Designing a nanobody against a Panacea domain protein

The target was the antitoxin SocA-like Panacea domain-containing protein from Cyanophyceae.

Target sequence: MSDLKSIIKYIVSRYPKKTKLSKIRLIKIIYLADWRSAIVRGKQITSIKWKFGDCGLEPDVNIELPEKKDFGFLVEHLSLSQEDKEVLDHAMKTSAEKNWAEFVSIVYSTYPILNQNSSEAKEFDLIQLANLYKDMKNEQMQRDKTLFDTDFGIRLE

Starting nanobody: QVQLVESGGGLVQPGGRLRLSCAASGFELGKANMQWYRQSPGTERELVAAIFAKGGFIDYGDSVKGRFTISRDNAKTTVYLEMNSLKPEDTATYYCSAIYNFRRYWGRGTQVTVSS

In silico complex, binder last:
């Protein structure tokens, strides 16, 4: 499990459209990385407890964006595994290739958010949800192999 | 079987108004993320508006904010796009889209043409 500060430094140093990187976009990038890691690796890269409540997607920690003038100069040895970097790179690419409305649509169409009951918001068990999602997608693929190309922020291939 | 059928397109003058409808069948509308996309010839489809199953959150593309309104009527199983202050740049084929049970479905589209 990687240190959150190292993850933030990695994102701000490598995000291709640095002037477009906002606090709200940063939070969603980190969420997508956690969700992809849950799918492909069976674990989150952070210890964040995610939920979806009245104000939308909510981490249980305060996430701050470093000053934008410093984005290009944040250079450190970061203790991130290659596997952590891969899910972060995938999440950053997804964010950078989409306008804001499309990026929000991808995030809000992920299984944890879209599958949540109408009752009061609770913390996501991303590992359990990833297993349920994979089971559901496998069942869909067995029934209709021509509809495999859905893009809810995660591609297993 | 999921079906999405758009209607309400047509020719309108700049500054005009149109209301698009997307009749949905074969799924529970309130459990789907619903979107309107548009595509002009030679371009990629772009997201115009989205209404989400969870929380009723709504979002718009930057070029249509303040002019377009998405809404949903679960009893009529229909999604609407109210388009006001139309511009020539809004000329496109408009598509209804649904994300339901983690699959994306598309309607056939309806043409909107804005010209003086």
């Amino acid at each position: 499990m990687s240190d959150l500060k190292s993850i933030i430094k990695y994102i701000v140093s490598r995000y291709p459209k640095k002037t477009k990187l906002s606090k709200i976009r940063l939070i969603k990038i980190i969420y997508l990385a956690d969700w992809r890691s849950a799918i492909v690796r069976g674990k989150q890269i952070t210890s964040i407890k995610w939920k979806f409540g009245d104000c939308g997607l909510e981490p249980d920690v305060n996430i701050e964006l470093p000053e934008k003038k410093d984005f290009g100069f944040l250079v450190e040895h970061l203790s991130l595994s290659q596997e952590d970097k891969e899910v972060l790179d995938h999440a950053m690419k997804t964010s950078a290739e989409k306008n804001w409305a499309e990026f929000v649509s991808i995030v809000y169409s992920t299984y944890p958010i879209l599958n949540q009951n109408s009752s009061e918001a609770k913390e996501f068990d991303l590992i359990q949800l990833a297993n349920l999602y994979k089971d559901m997608k496998n069942e869909q693929m067995q029934r209709d192999k021509t509809l495999f190309d859905t893009d809810f922020g995660i591609r297993l291939e | 079987q999921v079906q999405l059928v758009e209607s309400g397109g047509g020719l309108v003058q700049p500054g005009g108004r149109l209301r698009l409808s997307c009749a949905a069948s074969g799924f529970e509308l309130g459990k789907a993320n619903m979107q309107w996309y548009r595509q002009s010839p030679g371009t990629e489809r772009e997201l115009v508006a989205a209404i989400f199953a969870k929380g009723g959150f709504i979002d718009y593309g930057d070029s249509v904010k303040g002019r377009f309104t998405i809404s949903r009527d679960n009893a009529k199983t229909t999604v609407y796009l109210e388009m006001n202050s139309l511009k020539p740049e809004d000329t496109a084929t408009y598509y209804c889209s649904a994300i339901y049970n983690f699959r994306r479905y598309w309607g056939r589209g309806t043409q909107v043409t804005v010209s003086s």

All structures and binding outcomes here were computed by a predictive model, not measured.

The first mutant was F52Y/F102R/R103H (numbered sequentially along the chain), altering CDR2 and CDR3. The starting nanobody had no reliable placement on the target, so the old residues had no assignable contacts. The mutant was predicted to bind worse. It could not be placed reliably either, leaving no structural explanation, and the start remained the reference, the best design so far.

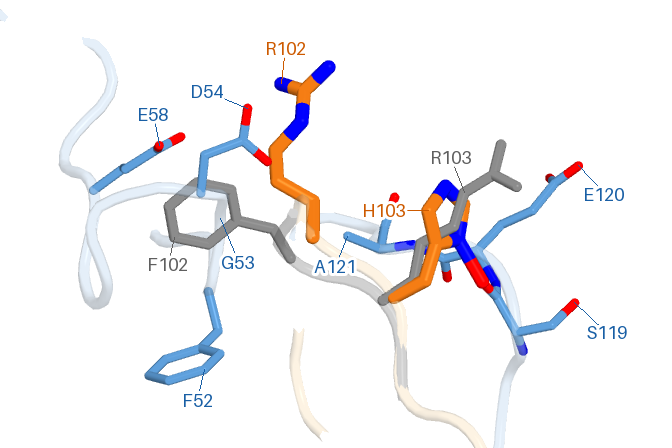
F102R/R103H near target Phe52, Asp54 and Glu120, with the old binder laid onto the new pose; old side chains are gray, new ones orange and target residues blue. Throughout, dashed lines are the polar contacts of just the one model drawn; a bond that most other predictions lack is treated as absent in the text.

D59M replaced a CDR2 aspartate, likewise without known contacts. This was predicted to improve binding, and the mutant became the reference. The nanobody now had a defined pose, with Met59 against target Trp100, Ala101 and Val104. That nonpolar patch probably suited a flexible hydrophobic side chain better than a carboxylate, which is costly to strip of water.

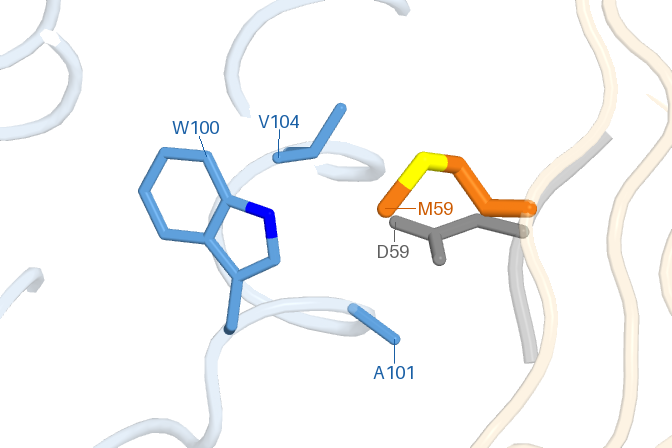
D59M beside target Trp100, Ala101 and Val104.

F102L/R103Y/R104Q rewrote part of CDR3. Phe102 had rested on target Tyr111 and Met136, Arg103 had formed a salt bridge with target Asp144, and Arg104 had lacked a consistent partner. Predicted binding was far better, and all three mutations were carried forward. Leu102 nestled among target Tyr111, Tyr133, Met136 and Lys137, its backbone hydrogen-bonded to that of target Phe148. Tyr103 hydrogen-bonded to target Gln140 and lay against it and Leu147, while Gln104 met target Phe148. The backbone of framework Leu47 also bonded to target Glu102. A closer fit plausibly outweighed the lost salt bridge, though no single mutation could be credited.

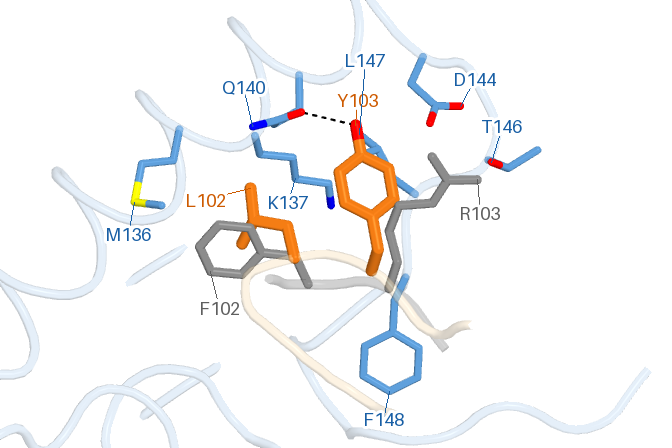
F102L/R103Y among target Met136, Lys137, Gln140, Asp144, Leu147 and Phe148.

I99Y enlarged a CDR3 residue that touched target Ser109 and Phe148. Predicted binding was essentially unchanged, so the reference stayed. Tyr99 kept only the serine contact, and Leu47 lost its hydrogen bond. Perhaps in compensation, the Asn101 backbone bonded to target Asn115 and Tyr103 reached target Lys137.

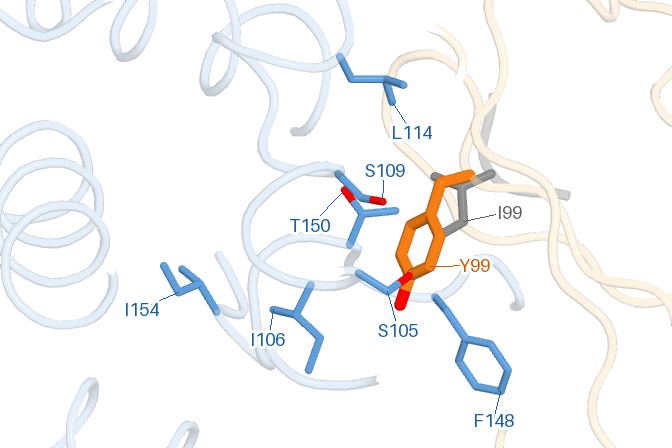
I99Y with target Ser105, Ser109, Leu114 and Phe148.

K54G/Y103R/Q104S involved both CDR2 and CDR3. Lys54 had lain against target Phe52 and Gln116 and bonded to the target's Ser118 backbone, while Tyr103 and Gln104 had covered target Gln140, Leu147 and Phe148. The mutant was predicted to bind far worse. It had no dependable pose, possibly because two loops gave up contacts at once.

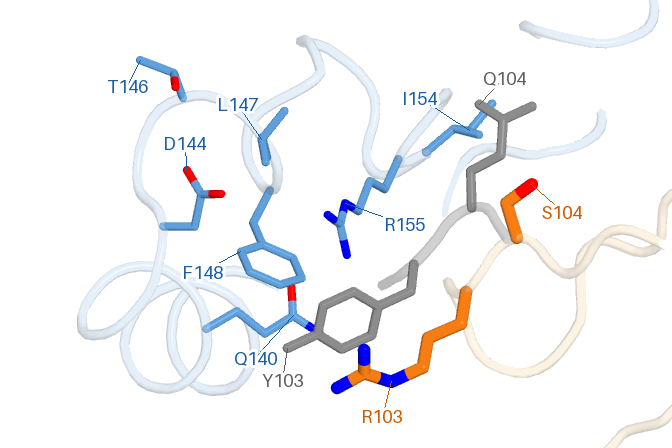
Y103R/Q104S near target Gln140, Asp144, Leu147 and Phe148.

In K31R/N33R/N101D, Lys31 and Asn101 had only grazed target Leu114, whereas Asn33 in CDR1 had hydrogen-bonded to target Ser109 and the Tyr108 backbone. These mutations were predicted to impair binding severely, and the nanobody could no longer be placed with confidence. A long arginine would struggle to reproduce asparagine's short-range bonds, although the other changes may have contributed.

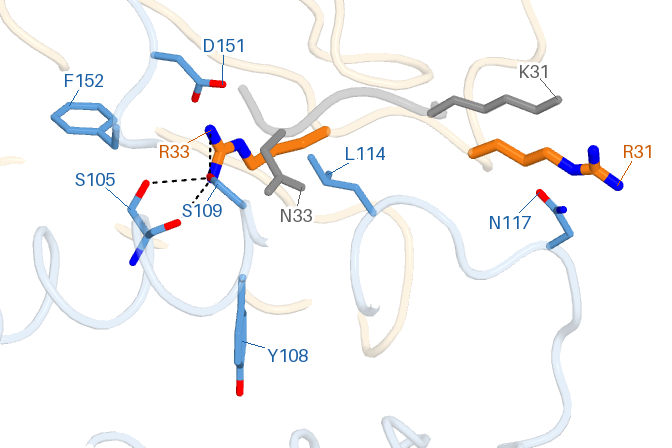
K31R/N33R with target Tyr108, Ser109 and Leu114.

K54V/M59D/Y103R changed the lysine beside target Phe52 and Gln116, the methionine on the nonpolar patch and the tyrosine at target Gln140. The prediction was for much worse binding. Val54 kept the packing without the hydrogen bond, and Asp59 touched only target Ala101. Arg103 regained the salt bridge to target Asp144 but sat near target Arg143. Lost hydrophobic contact and repulsion between like charges were plausible costs.

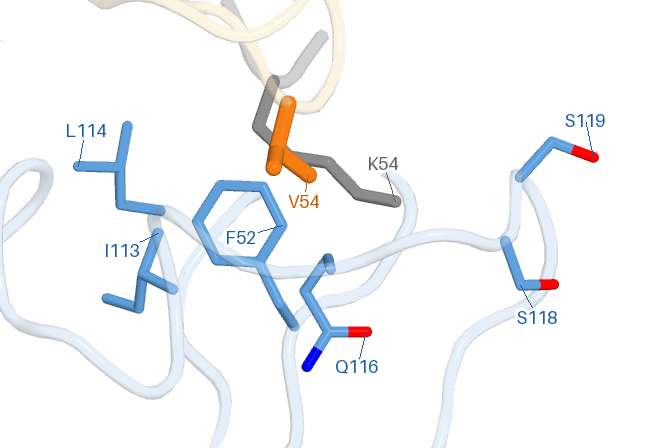
K54V beside target Phe52, Gln116 and Ser118.

K54Y/I99R/L102I altered that same lysine, the isoleucine on target Ser109 and Phe148, and the leucine in the pocket around target Tyr111. The mutant was predicted to bind about as well as the reference and was not kept. Tyr54 bonded to the target's Gln116 backbone, and Arg99 to target Ser105 and Ser109. Ile102 stayed in the pocket without its backbone bond, and binder Phe57 left target Phe52 and Gly56. Gains and losses apparently cancelled.

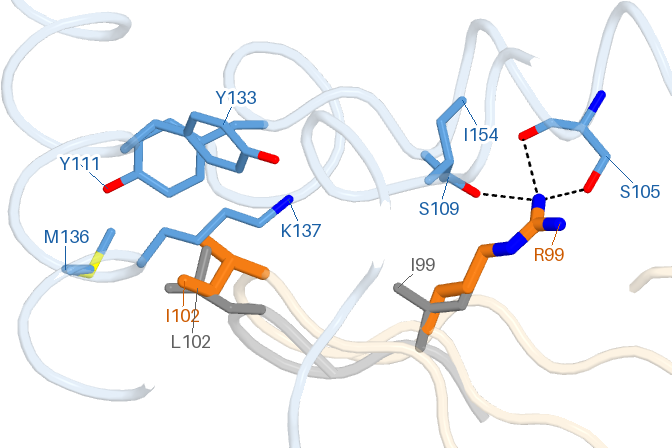
I99R/L102I among target Ser105, Ser109, Tyr111, Tyr133 and Met136.

F52Y/L102M/Y103R added a hydroxyl to the binder's Phe52, which lay on target Val104, Ser105 and Tyr108, and replaced the pocket leucine and the tyrosine at target Gln140. Binding was predicted to be far worse. With no trustworthy pose, the cause could not be traced, though Arg103 had again appeared in a poor mutant.

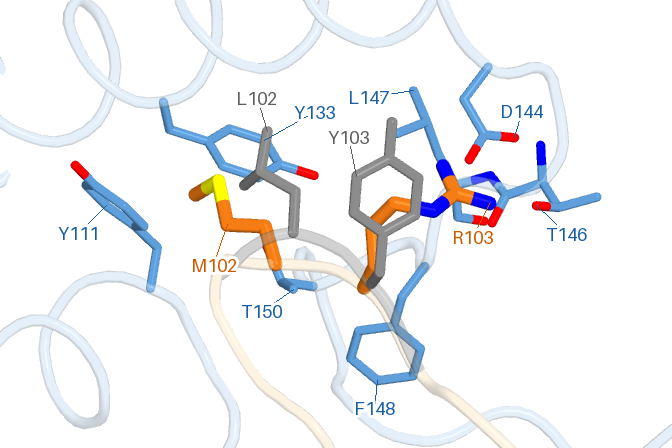
L102M/Y103R laid onto the earlier design's pose, near target Tyr111, Tyr133, Asp144 and Leu147.

A53V enlarged a CDR2 alanine that just brushed target Leu114. It made no appreciable difference to predicted binding and was dropped. Both Val53 and Asn33 now leaned on that leucine, while Leu47 lost its hydrogen bond, so the extra packing seemed to bring little net benefit.

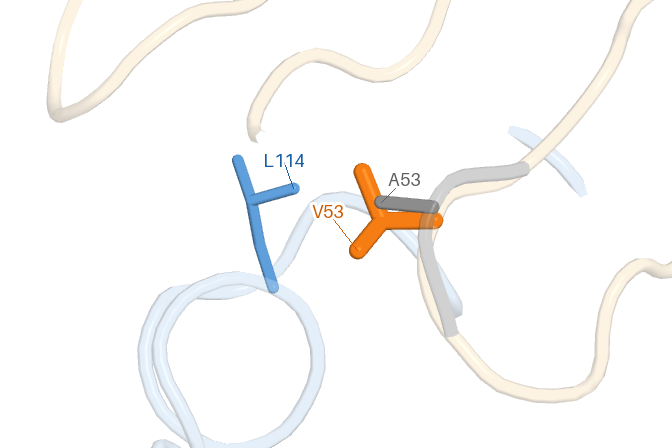
A53V next to target Leu114.

F52W/L102I/Y103S changed the binder residues facing target Tyr108, the Tyr111 pocket and Gln140, respectively. The combination was predicted to impair binding. Trp52 kept the phenylalanine's partners, and Ile102 held the pocket, also touching target Gln140 and moving its backbone bond to target Lys137. Ser103 still hydrogen-bonded to target Gln140 but no longer packed against it or Leu147, suggesting that the tyrosine ring offered something a hydroxyl alone could not.

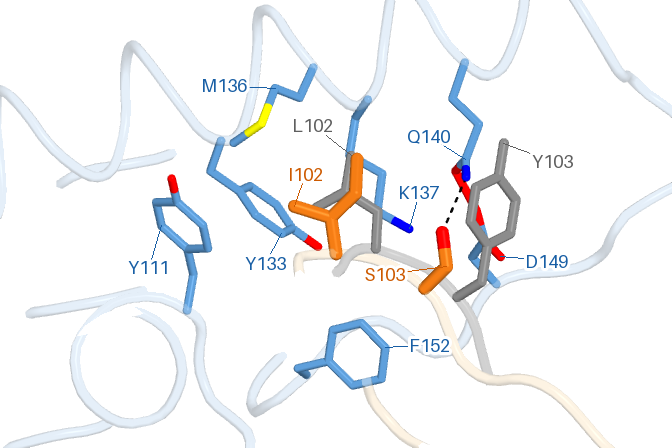
L102I/Y103S with target Tyr111, Tyr133, Met136, Lys137 and Gln140.

N101S/L102R/Y103P replaced the asparagine skimming target Leu114, the pocket leucine and the tyrosine on target Gln140 and Leu147. This mutant was predicted to bind much worse. Ser101 made only glancing contacts, Arg102 retained just target Met136, and Pro103 scarcely reached target Leu147. A charge probably suited the largely nonpolar pocket poorly, and proline may have distorted the loop.

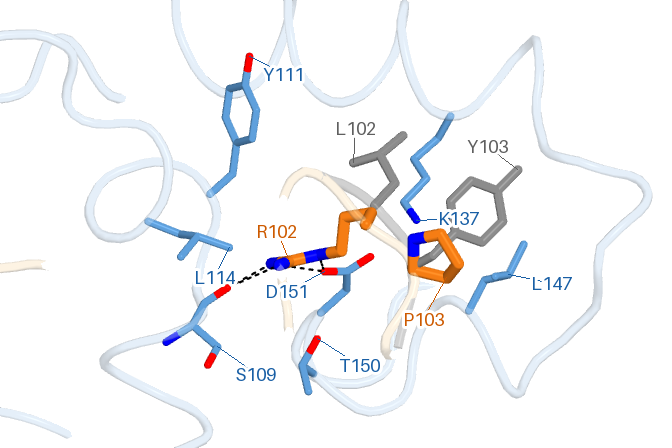
L102R/Y103P near target Tyr111, Lys137 and Leu147.

F52H/M59D/Y103R put more polar residues where the binder had covered target Trp100, Ala101, Val104, Ser105 and Tyr108, and where it had held target Gln140. Worse binding was predicted. His52 lost target Val104, Asp59 lost target Trp100, and Arg103 made only faint contacts, without a salt bridge. Thinner packing across these sites was the likely explanation.

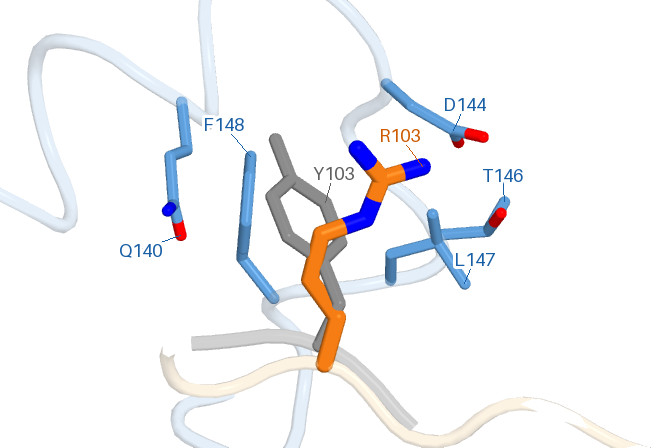
Y103R with target Gln140, Asp144, Leu147 and Phe148.

N33Q/F52M/Y103W lengthened the asparagine bonded to target Tyr108 and Ser109 and exchanged the aromatics facing target Val104 and Gln140. It was predicted to impair binding greatly. Gln33 bonded to target Ser105 instead, Met52 lost target Val104, and Trp103 kept target Gln140 but not Leu147. New hydrogen bonds from binder Gln35 and Asn101 did not rescue it. One extra methylene may have put the amide at 33 out of register, but that mutation was not isolated.

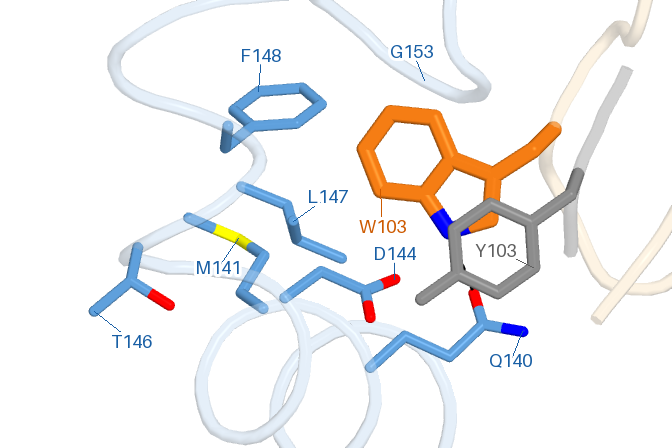
Y103W beside target Gln140, Asp144 and Leu147.

N33A, on its own, removed the amide that bonded to target Ser109 and the Tyr108 backbone. The mutant was predicted to bind far worse. Ala33 only skimmed target Ser109 and Leu114, and binder Phe52 slipped off target Val104, although Gln35 gained a bond to target Ser105. Asn33 evidently mattered in the model, probably because its hydrogen bonds fixed CDR1 against the target helix.

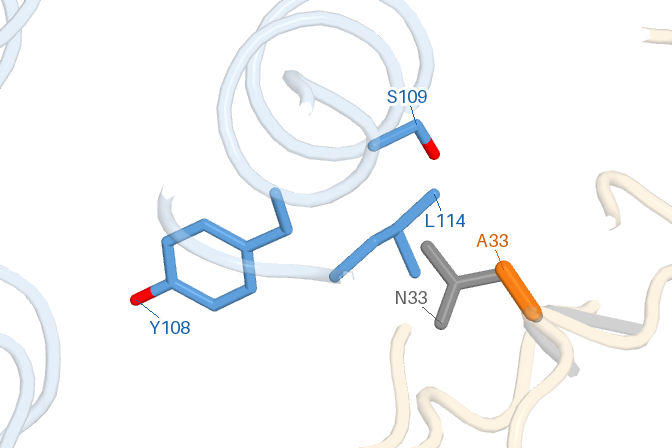
N33A with target Tyr108, Ser109 and Leu114.

F52V/I99Y/N101L shrank the phenylalanine on target Val104, Ser105 and Tyr108, enlarged the isoleucine on target Ser109 and Phe148, and replaced the asparagine near target Leu114. Together they were predicted to improve binding, and this became the reference. Val52 touched only target Tyr108, Tyr99 sat on target Ser109, and Leu101 brushed target Tyr111, Leu114 and Asn115. Framework Tyr37 now packed against target Glu102 and hydrogen-bonded to it in place of Leu47. Asn33 gained target Leu114, while Met59 lost target Trp100. The nanobody may have settled differently, but the contacts did not clearly explain the gain or single out a mutation.

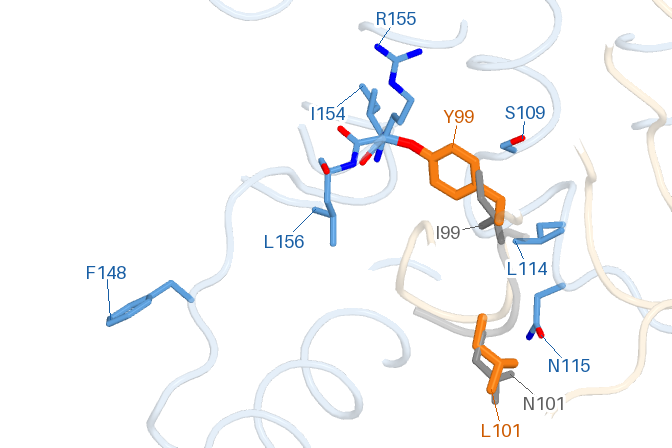
I99Y/N101L near target Ser109, Leu114, Asn115 and Phe148.

A32G/K54N/Y100H changed two residues on the fringe of target Leu114, plus Lys54, which in this reference lay on target Phe52 and Gln116 and bonded to the latter's backbone. Predicted binding was much worse, and no reliable pose emerged. The old contacts gave little explanation; Ala32 and Tyr100 may have supported the shapes of their loops.

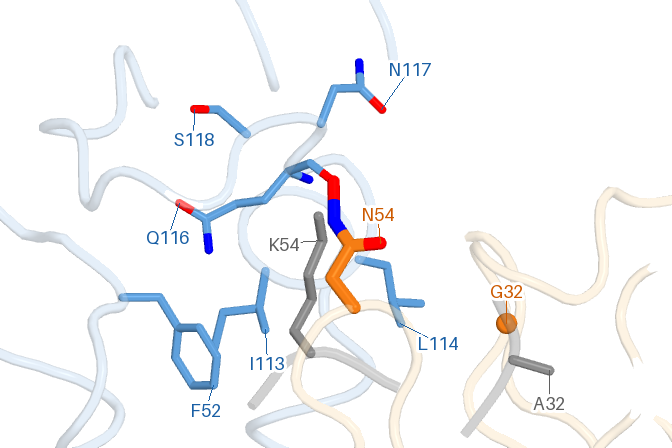
A32G/K54N with target Phe52, Leu114 and Gln116.

K54V alone removed the lysine's charge beside target Phe52 and Gln116. Binding was predicted to stay about the same, and the reference stood. Val54 lost the hydrogen bond but kept both partners and added target Ser119, while Phe57 gained target Asp54. The charge and the bond seemed dispensable when packing was preserved.

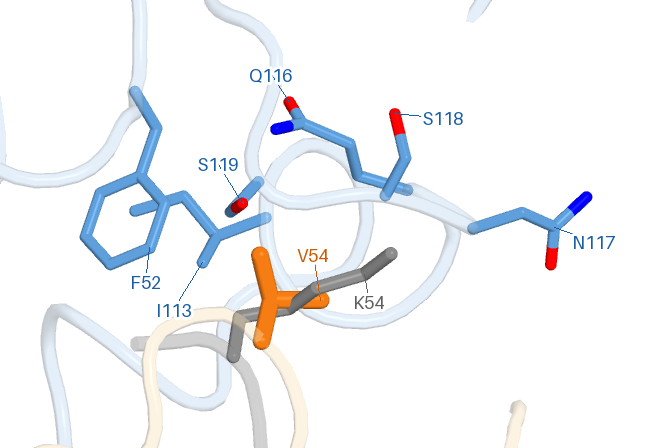
K54V among target Phe52, Gln116 and Ser119.

The best design overall was F52V/D59M/I99Y/N101L/F102L/R103Y/R104Q, which had a confidently modelled interface and was predicted to bind far better than the start.

Final nanobody: QVQLVESGGGLVQPGGRLRLSCAASGFELGKANMQWYRQSPGTERELVAAIVAKGGFIMYGDSVKGRFTISRDNAKTTVYLEMNSLKPEDTATYYCSAYYLLYQYWGRGTQVTVSS

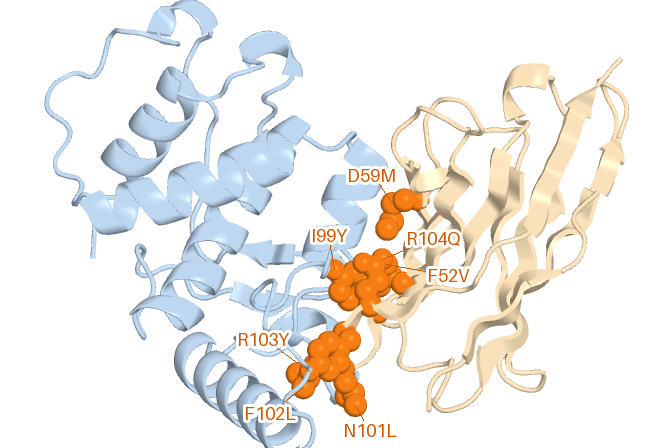
The whole final complex, with the target pale blue, the binder pale orange and side chains that differ from the start as orange spheres.

The predictions favored a binder that covered this target's helices with mostly uncharged side chains and well-placed hydrogen bonds. Single mutations supported asparagine at 33, bonded to target Tyr108 and Ser109, and hydrophobic methionine at 59, over target Ala101 and Val104. Combined mutations pointed to a branched aliphatic residue at 102, among target Tyr111, Tyr133, Met136 and Lys137, and tyrosine at 103, against target Gln140. Framework Tyr37 and Leu47 met target Glu102, Val52 and Phe57 met target Tyr108, and Tyr99 met target Ser109. Valine at 52 was favored in company with Tyr99 and Leu101, while positions 53, 54 and 99 tolerated some variety.

The predictions argued against replacing Asn33, restoring aspartate at 59 or putting arginine at 102. Every mutant that gave up Tyr103, whether for arginine, serine, proline or tryptophan, was also predicted to bind worse, though each carried other mutations too.